# Nanobody contacts on a bacterial DUF2283 domain

The site on this bacterial DUF2283 domain-containing protein mixes hydrophobic side chains with charged ones, spread over helices, a loop and a short strand. A binder has to cover the greasy surface while leaving nearby polar groups with partners or water. All structures and binding outcomes here were predicted by computer, and none was measured experimentally.

Target sequence: MAEIRVEQQRDDVYLVRVDEGDSSTEHRVTVTDEHVTRFGAGAEAERLLEASFRFLLERESKESILGRFELPVIARYFPEYPDEIRRRLSG

Starting nanobody: QVQLQESGGGLVQAGGSLRLSCATSTHSISLLTMAWFRQAPGKEREFVAVLLANGGDIDYANSVKNRFTISRDNAKNTVYLQMNSLKPEDTAVYYCAATRRGIMSRNPARFDNWGQGTQVTVSS

In silico complex, binder last:
């Protein structure tokens, strides 16, 4: 079971750590206020990122997720992401 | 099917540099996610760098960050891997990979087109 921790580094850059007990990965994700407005369904960046990484981990191992990207890249490559993430956050 | 041709491998001393090239004549590279992977003897193929289609987002393996640079020249339909400050542990066969599919992944299984590989050997 993966543990996801999110920490704002500076400005719009967040460190996301995915820990699976015997291994961990780190990912630096840019999340702007505009991104939070677009995708977050009223949640803050940290909650949006945690839900987004749950979404990604259903599809990829933590080692396969890019080490650095901007949040909207997820929607570019997973067209279902905007609707799915809003559903998960609006619950 | 995307056809890929690597070049630029060779023997180099530690601390040296090489530039690998990967060209295609079958597709526009601006529409492809392009990546470099490498495989040392007895090891699994490992991710080196990726350049995403459109937008040009780039990601590197931690072991090569700040030493390697991926880039592309759309006019020459070629992607490059500039490798600086080479170490003996960089010794491997380097593979260019591409996909037309919309992916954002380091996973070699997500790439459906591969070059033949080019040997890079770094001596101490």

Numbering is sequential along each chain, with no antibody scheme applied. Each variant was built on the current lead, the best design up to that point, and compared with it.

## The hydrophobic patch and adjoining loop

The variant with M104V and N107S scored far below the starting design. In CDR3, M104 had lain against target L66, F69, V73, I74, Y77 and F78, while N107 only grazed the target. No reliable complex was predicted, so the loss could not be traced to either mutation.

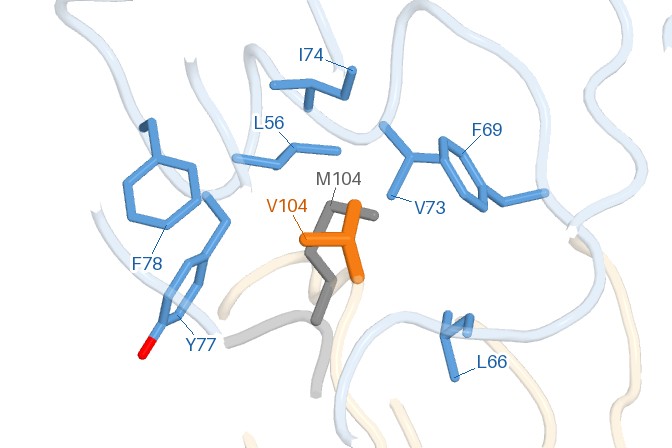
M104V beside target L66, F69, V73, I74 and Y77, with the old side chain gray, the new one orange and target residues blue. The close-ups each come from a single predicted structure, whose polar contacts are dashed; a bond that most other predictions lack is treated as absent in the text.

N54W with D59T, both in CDR2, also gave a much poorer predicted binder. N54 had been peripheral, but D59 had hydrogen-bonded to the backbone of target G67 and R68. The shorter, uncharged threonine may have missed those partners, though the pose was too uncertain to tell.

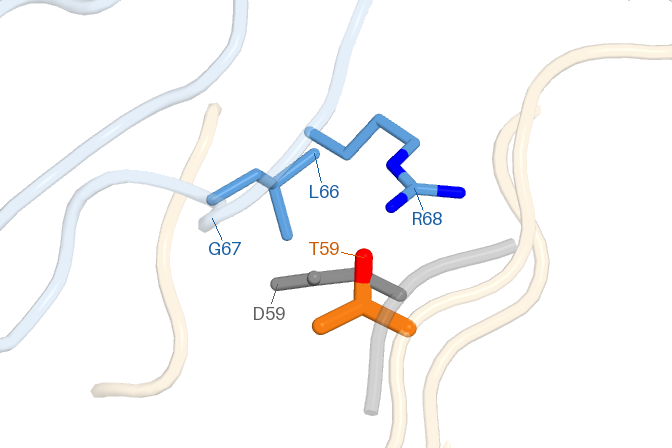
D59T with target L66, G67 and R68.

Combining T99I with M104V was predicted to strengthen binding, and this became the current lead. V104 packed against target F69, V73 and I74 and formed a backbone-to-backbone hydrogen bond with target L66, while I99 brushed target Y77. Binder D57 left its salt bridge with target R76 for target R68 and F69. Valine was thus acceptable at 104, given suitable company.

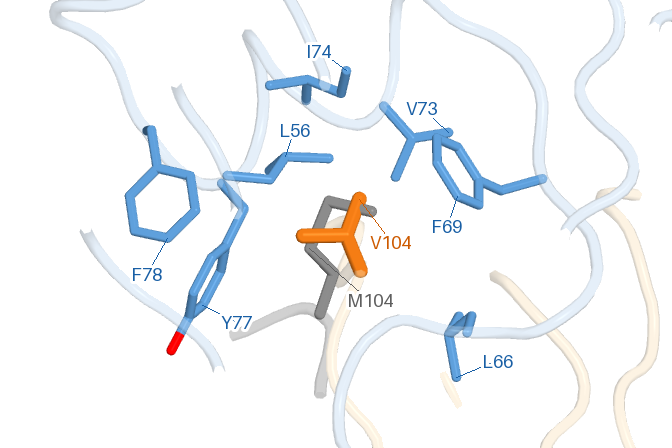
M104V among target L66, F69, V73, I74 and Y77.

A variant carrying N54D, N107S and F111W scored above that lead and replaced it. D54 lay near target R76, a complementary charge, S107 grazed target S64, and W111 made no lasting contact. Elsewhere, binder F47 settled on target L66 and binder L52 on target F69, so the gain may have been indirect. V104 and S107, unsuccessful as a pair earlier, were now both carried forward.

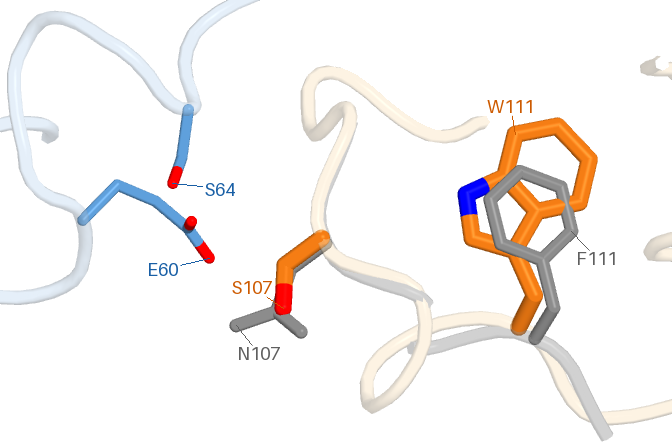
N107S and F111W, shown with target E60 and S64.

## Around target E60 and Y77

Together, D59A, R100D and R110Y were predicted to weaken binding sharply, leaving no dependable pose. R100 had no steady contact, but D59 had bonded to the backbone of target G67. R110 had formed a salt bridge with target E60, bonded to the backbone of target R59 and rested on target Y77. Removing two polar anchors at once was a plausible cause.

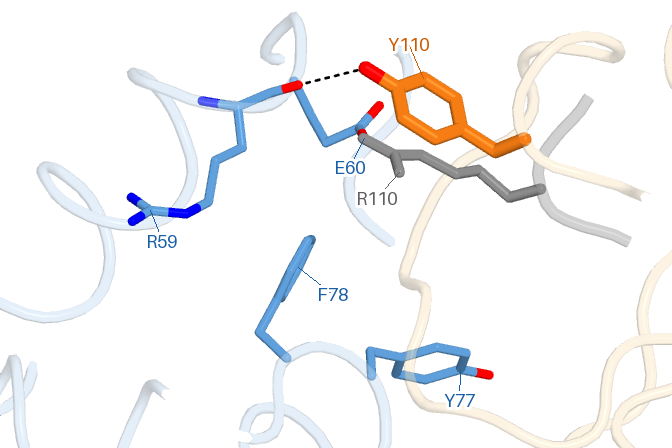
R110Y with target R59, E60, Y77 and F78.

The R101Q and S107I variant fell far below the current lead. R101 had packed against target Y77, whereas glutamine only skimmed target R76. I107 pressed on target S64, a small polar residue with little to offer a hydrocarbon. Either change could have been costly.

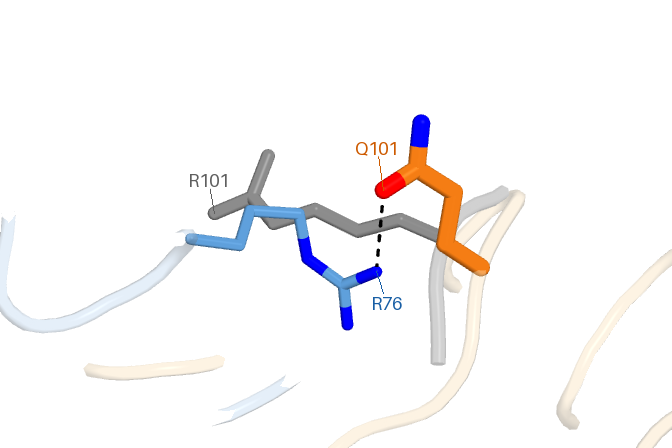
R101Q near target R76, with the old binder laid onto the new pose.

I99T, I103V and V104M produced a much poorer predicted binder. Methionine kept the backbone bond to target L66 and reached more of the hydrophobic patch, including target L56 and F78. However, I99 and I103 had both packed on target Y77, and their replacements lost most or all of that contact. Wider reach at 104 did not rescue the combination.

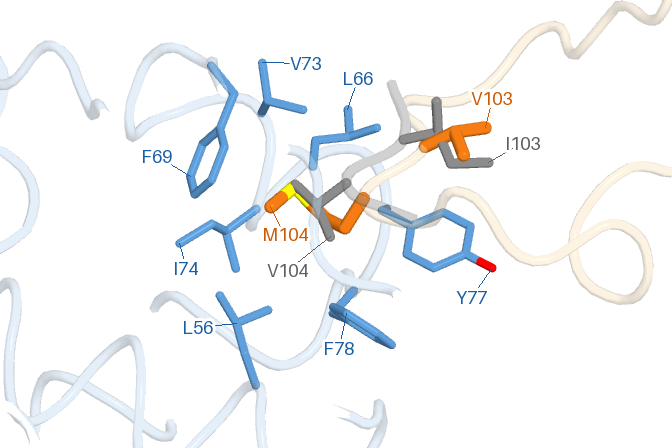
V104M and I103V with target L56, L66, F69, V73, I74, Y77 and F78.

## The strand at target R68–E70

D54L with D57S scored about level with the current lead and was not kept. L54 had no stable contact. S57 gave up aspartate's salt bridge with target R68, but it hydrogen-bonded to target E70 and no longer placed a negative charge beside it. These effects may have cancelled.

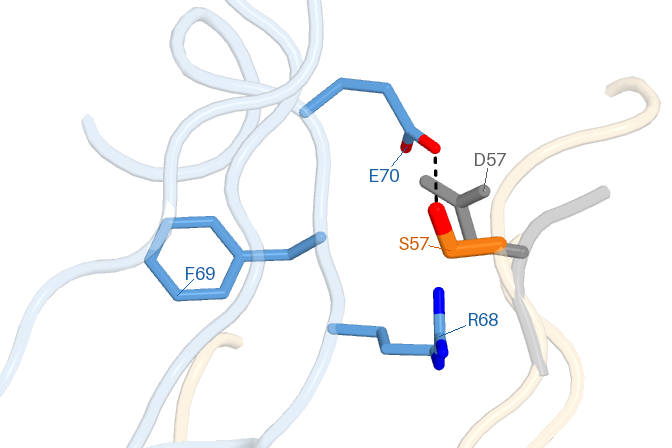
D57S beside target R68, F69 and E70.

Predicted binding weakened with L52M, D57N and I58P. M52 lost leucine's packing on target F69, and N57, unlike serine, found no hydrogen bond to make up for the salt bridge. P58 remained marginal to the interface. CDR2 appeared to have loosened its hold on the strand.

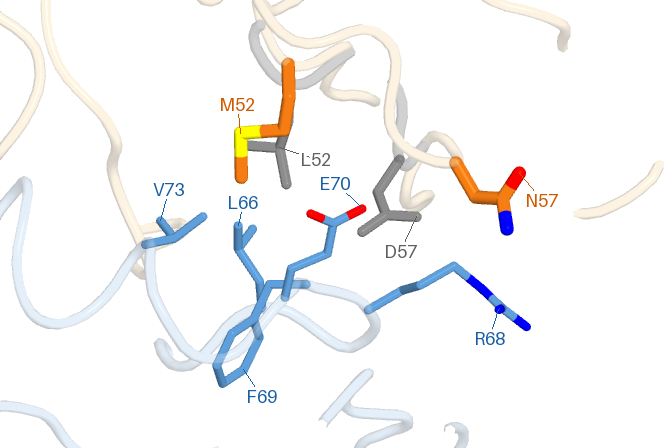
D57N and L52M with target L66, R68, F69, E70 and V73.

## CDR3 across the loop and helix

Introducing R106V and R110W made a far poorer predicted binder, with no trustworthy pose. R106 had packed on target S64 and paired with its backbone. Valine could in principle keep a backbone bond, but tryptophan could not reproduce the salt bridge from R110 to target E60.

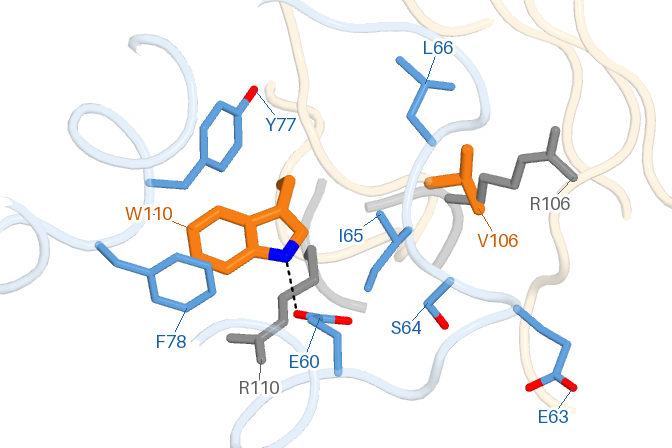
R110W and R106V with target E60, S64, L66, Y77 and F78.

The I58L and G102I variant scored well below the current lead. L58 stayed peripheral, while I102 added packing on target V73 and R76. Binder F47, L52 and D57 lost their packing on target L66, F69 and R68, respectively. Bulk in place of glycine may have shifted the binder or strained CDR3.

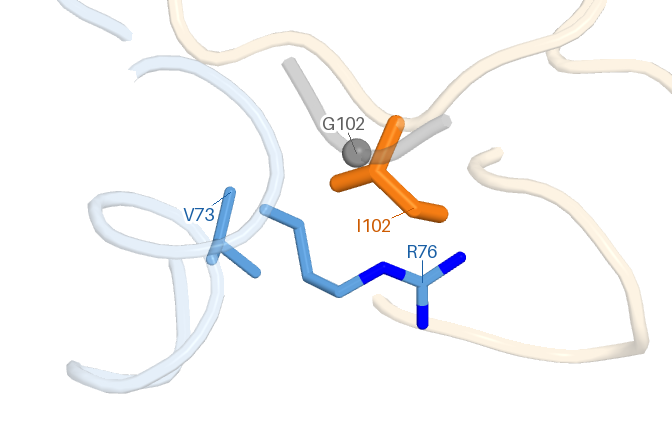
G102I against target V73 and R76.

D54R with V104H was predicted to weaken binding greatly, and no convincing complex emerged. Arginine would face the like charge of target R76, and histidine would put a polar ring into the hydrophobic patch. Both were plausible liabilities.

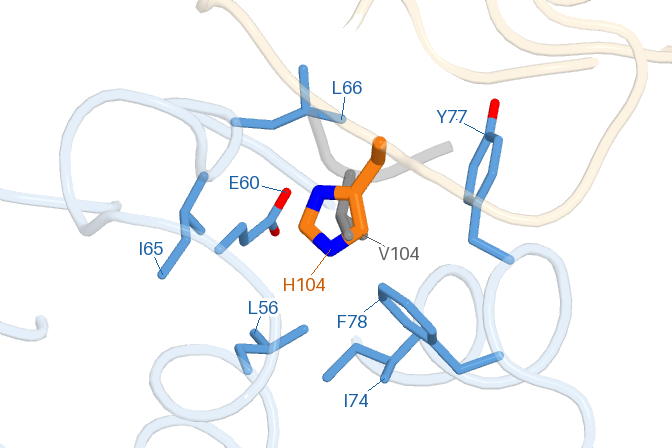
V104H with target L56, E60, I65, L66, I74, Y77 and F78.

## The polar rim and neighbouring contacts

G55S and A109R yielded a better predicted binder, which became the current lead. S55 packed on target E70, which glycine had hardly reached. R109 hydrogen-bonded to the backbone of target R59, where alanine had made no steady contact. Each extended an edge of the interface, and their contributions could not be separated.

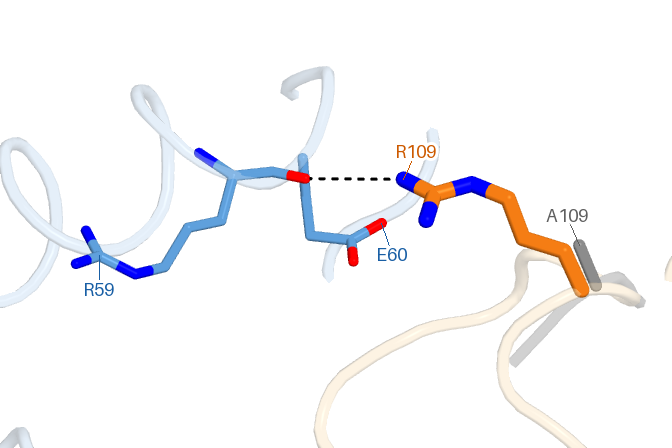
A109R with target R59 and E60.

The variant with D54N, I58T and I103V scored below this new lead. D54 by now formed a salt bridge with target R76, which neutral asparagine lost. V103 again touched target Y77 only lightly, and T58 changed little. The lost charge pair and the thinner packing could both have mattered.

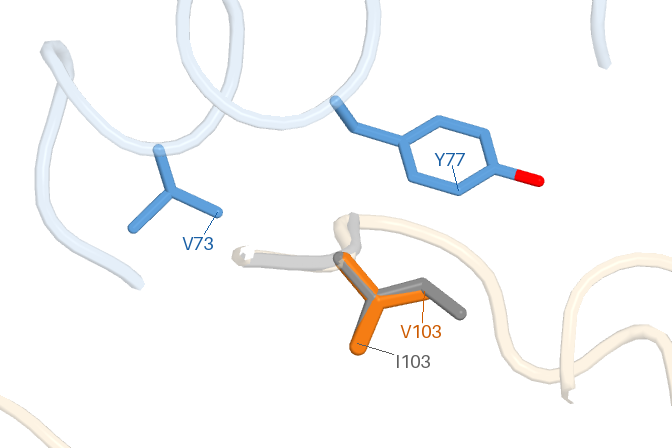
I103V beside target V73 and Y77.

D54A, D59E and G102F were predicted to weaken binding severely, with the pose left unresolved. Alanine could not pair with target R76, glutamate may have been too long for the bond to the target G67 backbone, and phenylalanine may have crowded the target helix.

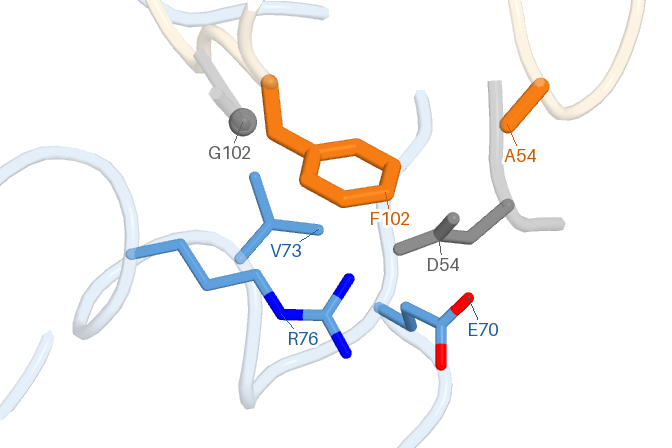
G102F and D54A with target E70, V73 and R76.

A much poorer predicted binder came from D57S, R106F and S107G, again without a reliable pose. D57S had been tolerated in an earlier variant, so suspicion fell more on CDR3. There, an aromatic ring and a flexible glycine may have disturbed the backbone pairing with target S64.

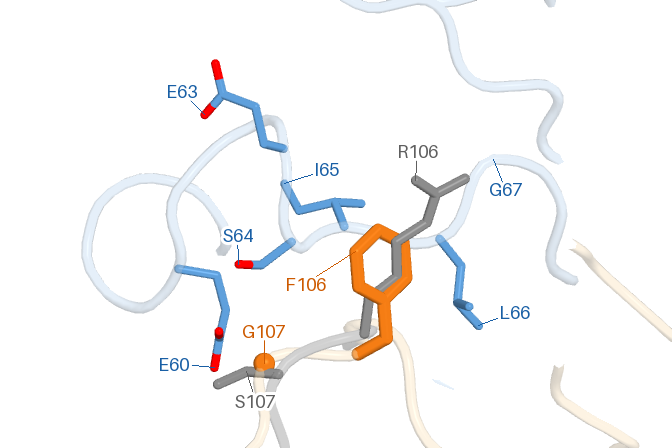
R106F and S107G with target E60, E63, S64, I65, L66 and G67.

L52F with G102L scored far below the current lead and could not be placed confidently. L52 had fitted against target F69, and G102 had lain close to target V73, R76 and Y77. Both mutations added volume where there may have been little room.

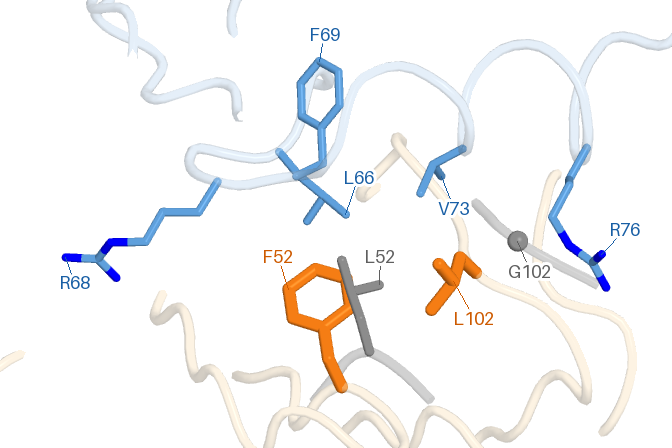
G102L and L52F with target L66, R68, F69, V73 and R76.

## What the target wants from a binder

The best design carried N54D, G55S, T99I, M104V, N107S, A109R and F111W. It scored far above the start, with a confidently predicted interface.

Final nanobody: QVQLQESGGGLVQAGGSLRLSCATSTHSISLLTMAWFRQAPGKEREFVAVLLADSGDIDYANSVKNRFTISRDNAKNTVYLQMNSLKPEDTAVYYCAAIRRGIVSRSPRRWDNWGQGTQVTVSS

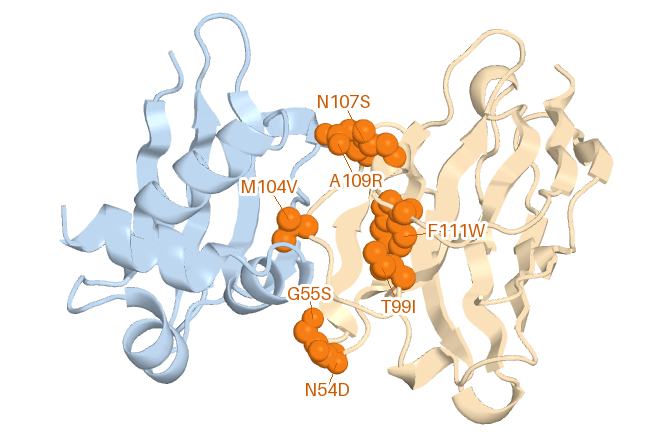
The final complex, with the target pale blue, the binder pale orange and side chains that differ from the start as orange spheres.

The predictions favored a compact hydrophobic centre. Binder V104 sat on target F69, V73 and I74 and bonded to the target L66 backbone. Binder F47 and V50 covered target L66, binder L52 met target F69, and binder I99, R101 and I103 surrounded target Y77.

Around that centre, they favored well-placed polar groups: binder D59 for the target G67 backbone, binder R106 at target S64, binder S105 and R110 for target E60, and binder R109 for the target R59 backbone. Binder D54 and D57 paired with target R76 and R68, and binder S55 met target E70, although the two aspartates were replaceable in one variant.

The changes to avoid, by these predictions, were replacing binder D59, R106 or R110, adding bulk at G102, shortening I103 and putting histidine at 104. Each appeared only in poorer variants, but always alongside other mutations, so each warning remains an inference.